Student: How does a helical minibinder cover a site where aromatic and aliphatic side chains lie among polar groups that need water or a hydrogen-bond partner? The target is a DUF2891 family protein from Nostocales, possibly one domain of it.

Target sequence: MQLEAIEIDVAIAAKFVQLVLNCINQEYPHNNIFWFASDEDIKPPRELTPAFYGCLDWHSTVHGHWLLARLARYFPDAEFQPTARQALTQTLTPEKIQGEINHFNRCPFFECPYGFSWLLQLATELREWNDSQGVVIGWEPLWFIL

Starting binder: SDMEAYNAYMFEAEGEALHRFIRLMARNTSDLDTLRWLREEVREEISGLRALIASLPDGSLVKPVAEEVLEAAREVLREVEEAIERNQ

Predicted structure:
């Protein structure tokens, strides 16, 4: 399926980028179901899912990052390009991605199947971008194998 | 509005991501219980899309997008059903 039902030029893309940047690091309010087995599991969202803790909930944060990658890829000369790359680079560090993997290992049904579909979509977008600029650190295909 | 356009674009993107995942699963498993679970997920998606489309005003930015996602979901359903047939 193609995303052509909504026509996007660079001006609209810039507005979308700003909407995402306004929320991806805004930890509260937060609305996710977390499974806690003991008191030591009780932590703020950014400690539970350290890459994707903003935008009200986890899946919206992943959606936003996917959109940053897509718009940076499709509008390589846009003014927002370096800002989008920087946001992706700050989120997709090996340490933060390992924290996400640890969370999925503790809570294997977290956001399933919807969450897994979005992580795969984000990983695929970054791979197809084929960009040497470091935004894909930690996206190894094995990080999402159940 | 900018938010309405964002929501419509993300609605289409959500459908694409879900469909890509379901297709990937259907193409890479022979487990009939998993395939039947995927079929039910797509059936539920289709039902929800039909209800949403019926509730939306004709000027809504989301309505034509939801109609396109519905068409795509029907194709995904056919693909899952074919996978079930191959593994029965």
């Amino acid at each position: 399926m193609q995303l052509e039902a909504i026509e996007i030029d660079v001006a609209i893309a810039a507005k979308f980028v700003q909407l995402v940047l306004n929320c991806i690091n805004q930890e509260y309010p937060h609305n996710n179901i977390f499974w806690f087995a003991s008191d030591e599991d009780i932590k703020p969202p950014r400690e539970l899912t350290p890459a994707f803790y903003g935008c009200l909930d986890w899946h919206s944060t992943v959606h936003g990052h996917w959109l940053l990658a897509r718009l940076a890829r499709y509008f390589p000369d846009a003014e927002f390009q370096p800002t989008a790359r920087q946001a992706l680079t700050q989120t997709l560090t090996p340490e933060k991605i390992q924290g996400e993997i640890n969370h999925f290992n503790r809570c294997p049904f977290f956001e399933c199947p919807y969450g897994f579909s979005w992580l795969l979509q984000l990983a695929t977008e970054l791979r197809e971008w084929n960009d040497s600029q470091g935004v894909v650190i930690g996206w190894e295909p094995l990080w999402f194998i159940l | 509005s900018d938010m309405e356009a964002y929501n419509a674009y993300m609605f289409e993107a959500e459908g694409e991501a879900l469909h890509r995942f379901i297709r990937l699963m259907a193409r890479n498993t022979s487990d009939l219980d998993t395939l039947r679970w995927l079929r039910e997920e797509v059936r539920e998606e289709i039902s929800g899309l039909r209800a949403l489309i019926a509730s939306l005003p004709d000027g809504s930015l989301v309505k034509p997008v939801a109609e396109e996602v519905l068409e795509a979901a029907r194709e995904v359903l056919r693909e899952v059903e074919e996978a079930i047939e191959r593994n029965q």

Tutor: The structures here are computed, so every effect on binding is a prediction rather than a measurement. The starting binder relies mainly on its first helix. Its Y6, Y9 and M10 cover a hydrophobic patch that includes target F16, W66 and L67, while its F21 reaches target P113, F116 and S117. Each variant is compared with the best design so far, the parent sequence.

Student: What does E16Q+E68A do?

Tutor: It is predicted to be neutral, and the parent sequence stays. Binder position 16, in the first helix, rests against target L3 as either acid or amide. Binder E68, in the third helix, only grazes target M1 and A5, so alanine apparently gives up little.

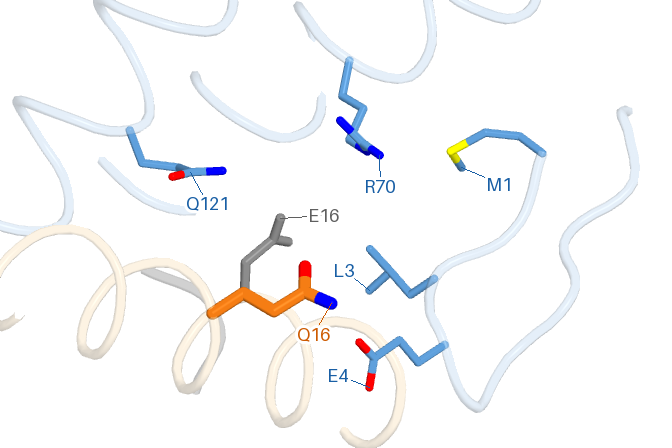
E16Q near target M1, L3 and Q121, with the old side chain gray, the new one orange and target residues blue. Only one of the repeated predictions is pictured each time, with dashes for its possible hydrogen bonds; the text goes by what most predictions agree on, which may be fewer bonds.

Student: How about D2Y+Y6N+Y9F+V69T?

Tutor: That variant ranks worse and cannot be placed reliably. It removes the charge that pairs binder D2 with target K15, and the Y6 ring that covers target F16, L19, V20 and L67. Either loss could matter, but neither is separated from the other substitutions.

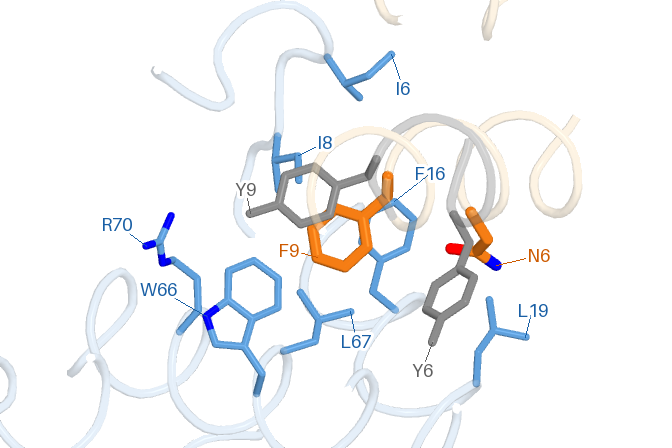
Y9F and Y6N overlaid on the parent pose, near target F16, W66 and L67.

Student: And A5T+E12L+N28R, all in the first helix?

Tutor: It ranks better and becomes the parent sequence. Binder E12 touches target L3 and hydrogen-bonds to the backbone of target E4, whereas leucine lies against target M1, L3 and I6. A nonpolar side chain plausibly suits those greasy neighbors. Binder T5 only brushes the target and R28 makes no lasting contact, though the credit belongs to the set.

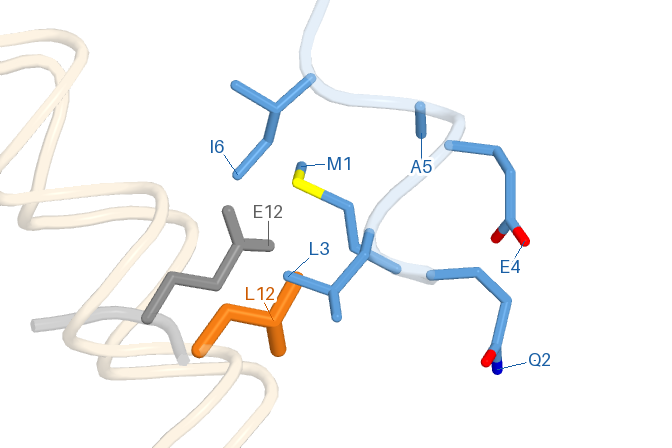
E12L beside target M1, L3, E4 and I6.

Student: What happens with Y6V+E14A?

Tutor: The modelled interaction gets much weaker, with no dependable binding arrangement. In the parent sequence, Y6 meets target F16 and L67, and E14 meets target W118. Shortening both probably leaves those surfaces poorly covered.

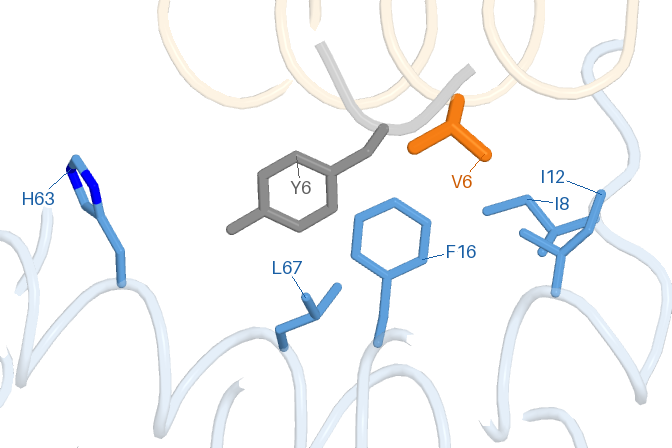
Y6V near target F16, H63 and L67.

Student: How does A13R+E14V+A17T+F21R fare?

Tutor: It ranks far worse, and its placement is uncertain. Binder A13 fits against target L3, W66 and W118, and binder F21 against target P113, F116, S117 and L120. Arginines would bring long, charged side chains to these largely nonpolar spots, a likely cost, although the other substitutions may contribute.

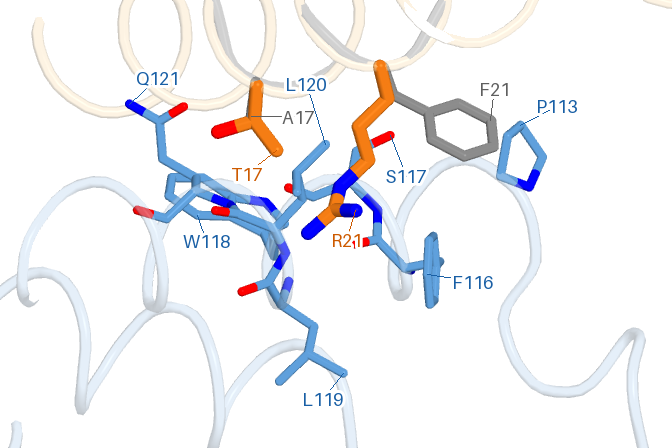
F21R and A17T superimposed on the parent pose, with target P113, F116, S117 and Q121.

Student: What about Y6W+M10S+A13M+E14F?

Tutor: This is predicted to be severely damaging, and no trustworthy complex emerges. Serine is probably too short to replace binder M10 against target H63, W66, L67 and W118, while the enlarged side chains around it may crowd the interface.

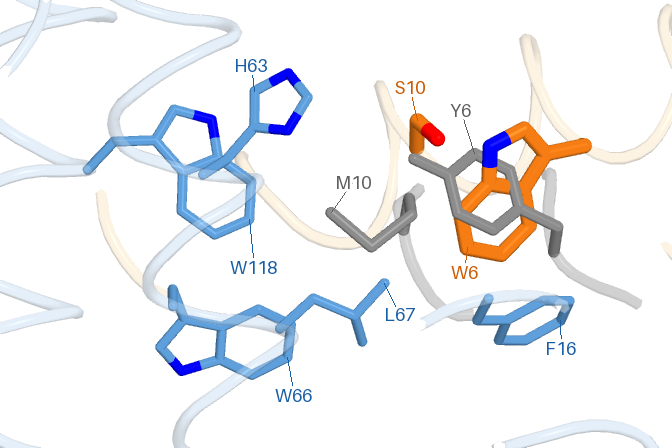
Y6W and M10S laid onto the parent pose, near target F16, W66 and W118.

Student: What is the prediction for L18F+E41H?

Tutor: The pair is predicted to be beneficial, and both substitutions are carried forward. Binder L18 touches target P113 and Y114, while phenylalanine touches only P113. Position 41, in the binder's second helix, meets that proline before and after. Aromatic rings often stack well on proline, which may help, but the contacts alone do not explain the gain.

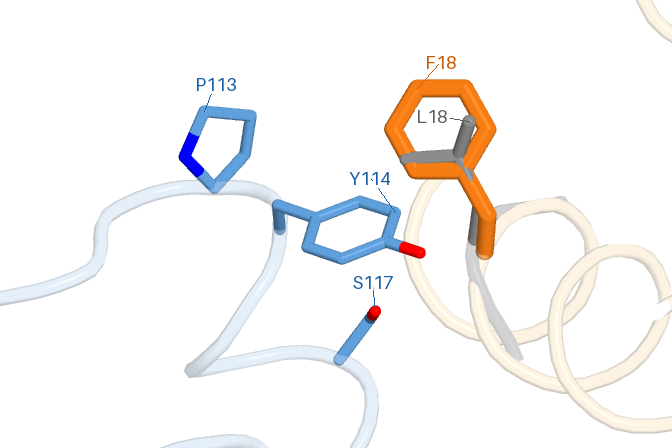
L18F beside target P113, Y114 and S117.

Student: And Y6S+H41F?

Tutor: It ranks far worse, and the binder sits differently. Binder Y6 covers target F16, L19 and L67, but serine finds no steady partner. Binder position 41 leaves target P113 and just grazes target I6. Losing the tyrosine may remove an anchor, though H41F could share the blame.

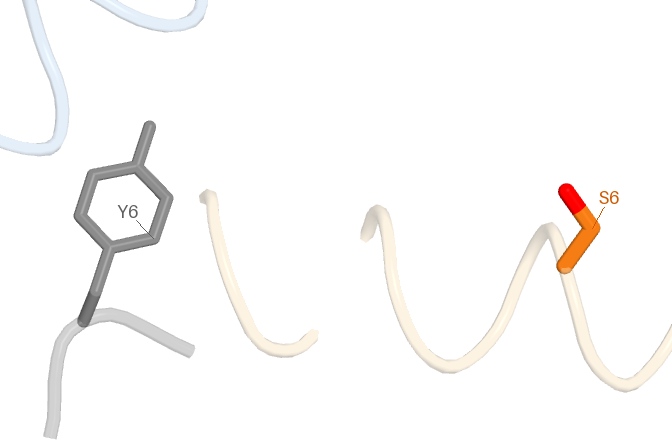
Y6S with the old binder laid onto the new pose, where no target residue is near enough to draw.

Student: What does E16Q do alone on this parent sequence?

Tutor: The modelled interaction gets stronger, so Q16 is kept. Glutamate touches target M1 and hydrogen-bonds to target Q121, while glutamine bonds to the backbone of M1. An amide can donate as well as accept hydrogen bonds, which may suit the target's chain end. The earlier neutral result includes E68A and a different parent sequence, and either could account for the difference.

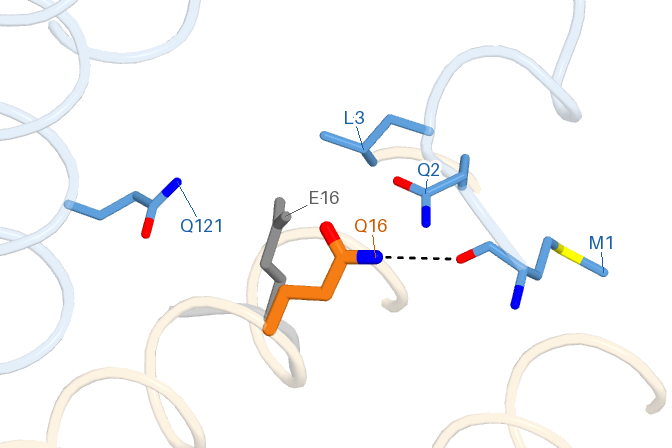
E16Q with target M1, Q2, L3 and Q121.

Student: What about A13M by itself?

Tutor: It is predicted to be strongly deleterious, leaving the binder without a reliable position. Binder A13 tucks its methyl group against target L3, W66 and W118. Methionine is also hydrophobic, so the likely problem is lack of room.

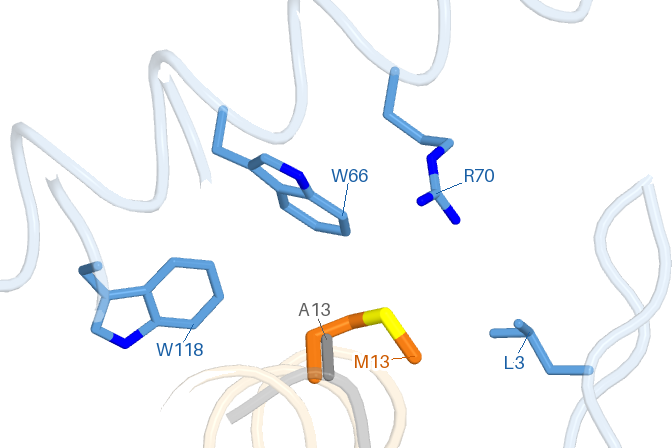
A13M among target L3, W66, R70 and W118.

Student: And Y9V?

Tutor: That ranks far worse, with no well-defined docking. Binder Y9 spans target L3, I6, I8, W66 and L67 and hydrogen-bonds to target R70. Valine has neither the reach nor the hydroxyl, so hydrophobicity alone seems insufficient.

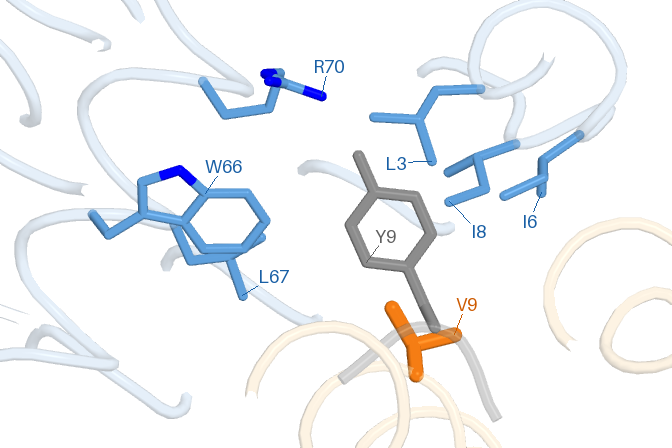
Y9V surrounded by target L3, I6, I8, W66, L67 and R70.

Student: How does T5Y compare?

Tutor: The modelled interaction becomes far weaker. Binder T5 skims target I6, E7 and F16, whereas tyrosine presses against target I6, I12 and F16 and bonds to the E7 backbone. However, binder L12 loses target M1 and I6, and binder A13 loses target L3. The ring seems to win local contacts at the expense of more useful packing nearby.

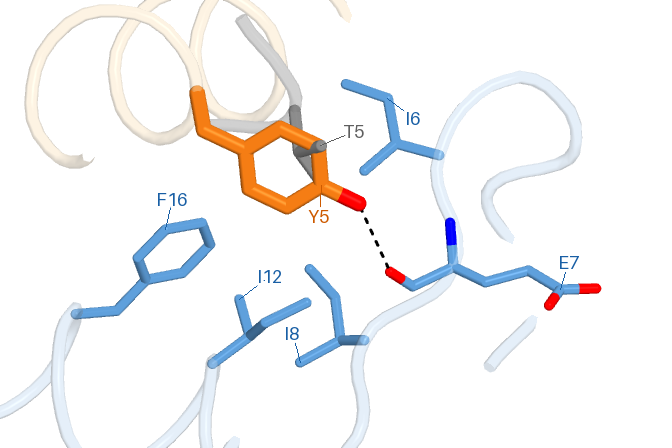
T5Y near target I6, E7, I12 and F16.

Student: What comes of Y6V+Y9L+E14F+A17T?

Tutor: The combination is predicted to be very damaging, and its geometry is unresolved. It takes both binder tyrosines off the patch around target L67, along with the groups that hydrogen-bond to target R70 and Y114. That fits a need for aromatic coverage with polar partners, without isolating a cause.

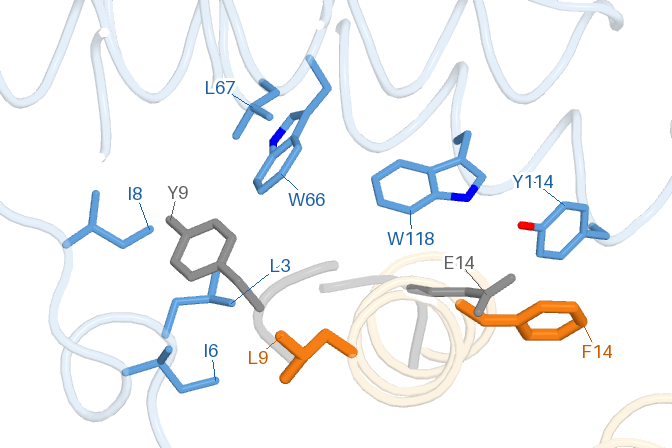
Y9L and E14F overlaid on the parent pose, with target W66, L67, Y114 and W118.

Student: And M10R+E14L+F18L?

Tutor: It ranks far below the parent sequence and has no convincing placement. Arginine puts a charge where binder M10 nestles among target H63, W66, L67 and W118, and leucine cannot reproduce the hydrogen bond from binder E14 to target Y114. Both are plausible costs, as is losing the binder's F18 ring beside target P113.

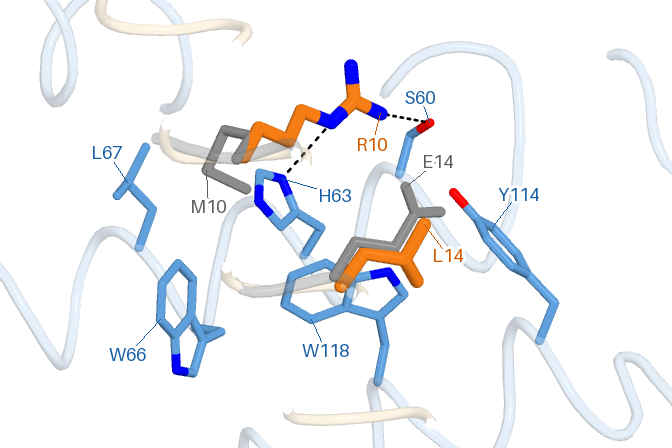
M10R and E14L near target H63, W66, Y114 and W118.

Student: What does Q16Y do?

Tutor: It is predicted to be highly deleterious. Tyrosine lies against target M1 and L3 but gives up glutamine's bond to the M1 backbone. As with T5Y, binder L12 loses target M1 and I6, and binder A13 loses target L3. Extra bulk may displace the target's N-terminal segment.

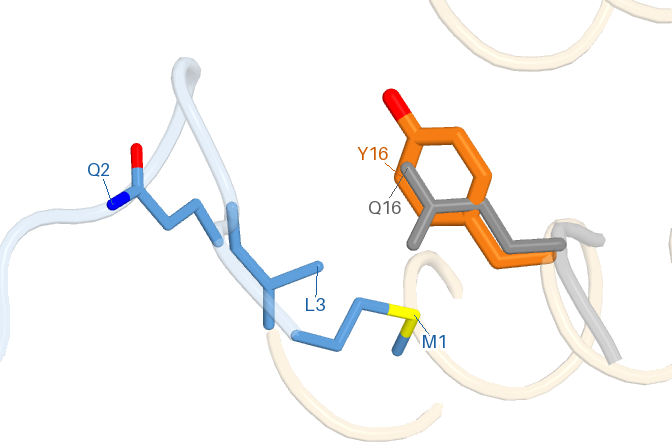
Q16Y beside target M1, Q2 and L3.

Student: Where does Y6E+A13V rank?

Tutor: It ranks far worse, and the binder's position is left in doubt. Glutamate puts a charge where the binder's Y6 ring covers target F16 and L67. Valine adds a branched side chain, less suited to a helix, where binder A13 fits against target L3, W66 and W118. Either could be responsible.

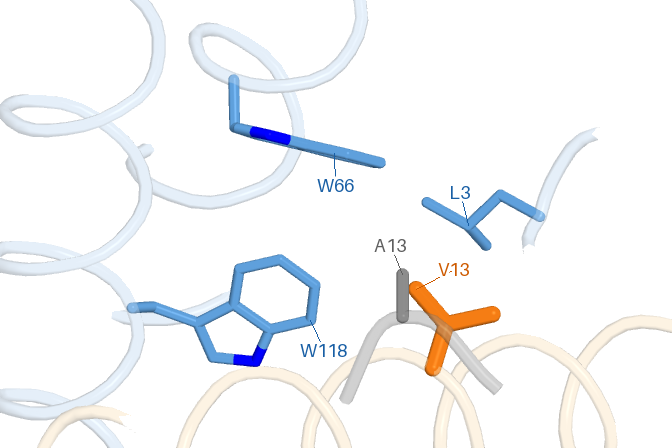
A13V superimposed on the parent pose, with target L3, W66 and W118.

Student: How about E14Q+F21Y+L49N+P64K?

Tutor: This variant is predicted to be advantageous and becomes the parent sequence. Binder Q14 keeps the hydrogen bond to target Y114 and adds one to target W118; a neutral amide may be easier to bury beside those rings than a carboxylate. Binder Y21 retains phenylalanine's contacts with target P113, F116, S117 and L120. K64, in the binder's third helix, newly reaches target M1, while N49, in the second, has no stable contact. No substitution can be credited alone.

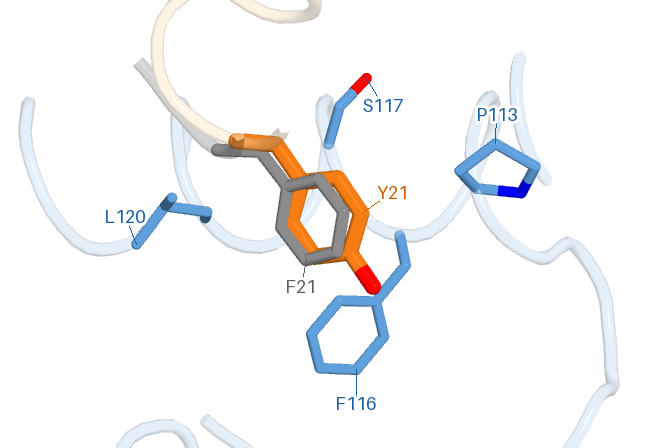
F21Y beside target P113, F116, S117 and L120.

Student: What does M10S do on its own?

Tutor: The modelled interaction gets much weaker. Methionine lies against target H63, W66, L67 and W118, while serine only brushes H63 and W118. Binder Q14 also loses its hydrogen bond to target W118, and binder A17 its contact with that ring. The long nonpolar side chain appears both to fill this pocket and to steady its neighbors.

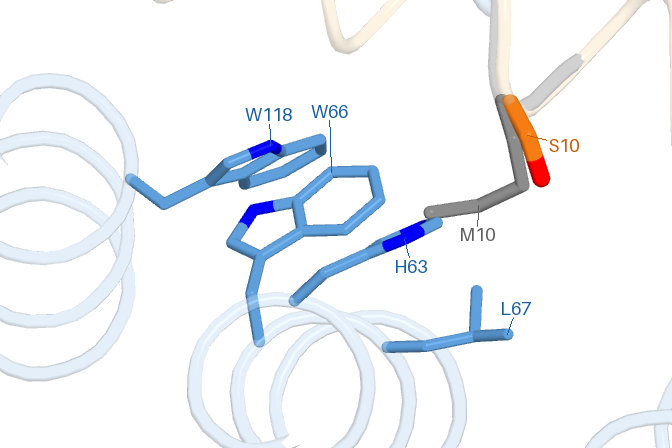
M10S among target H63, W66, L67 and W118.

Student: And S47A+A72S?

Tutor: The pair is predicted to be tolerated, ranking about the same, so the parent sequence stays. Binder position 47, in the second helix, has no lasting target contact either way. In the third helix, binder S72 and V69 pick up target M1 as K64 and E68 let it go, apparently an even exchange.

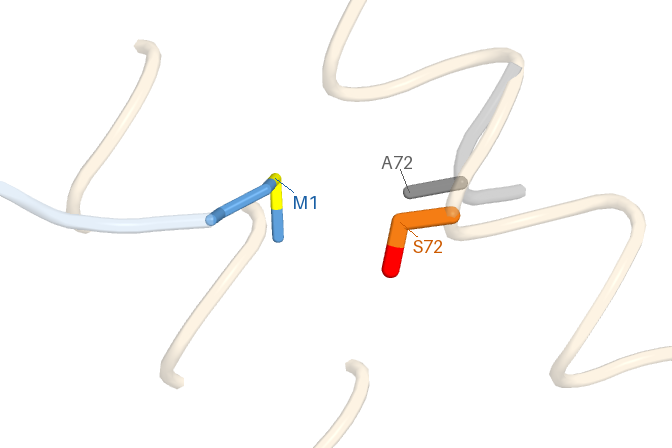
A72S next to target M1.

Student: Which design ranks best overall?

Tutor: The one carrying A5T+E12L+E14Q+E16Q+L18F+F21Y+N28R+E41H+L49N+P64K. It ranks far better than the starting binder, and its interface is predicted with confidence.

Final binder: SDMETYNAYMFLAQGQAFHRYIRLMARRTSDLDTLRWLREHVREEISGNRALIASLPDGSLVKKVAEEVLEAAREVLREVEEAIERNQ

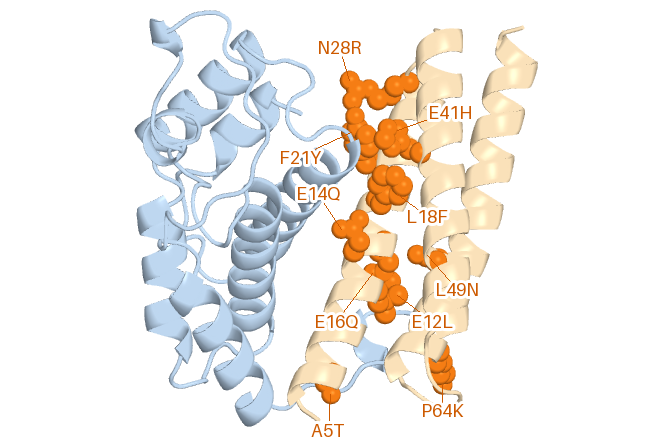
The whole final complex, with the target pale blue, the binder pale orange and the side chains that differ from the start as orange spheres.

Student: So what does this target want from a binder?

Tutor: The predictions favor a first helix that matches side-chain size to the surface. Binder Y6, Y9 and M10 carry the patch around target W66 and L67, with aromatic rings at 6 and 9 and a long nonpolar chain at 10, while position 13 does best as a small alanine. Single substitutions support this at 9, 10 and 13; the case for Y6 rests on combinations.

Around that core, they favor glutamine at binder position 16, bonding to the backbone of target M1. With credit shared among substitutions, they also favor leucine at 12 against the target's N-terminal segment, glutamine at 14 bonding to target Y114 and W118, and rings at 18, 21 and 41 around target P113.

They argue against shrinking the large hydrophobic anchors or giving them a charge, enlarging position 13, making position 14 nonpolar, and placing a bulky tyrosine at 5 or 16, where new local contacts come with lost packing nearby.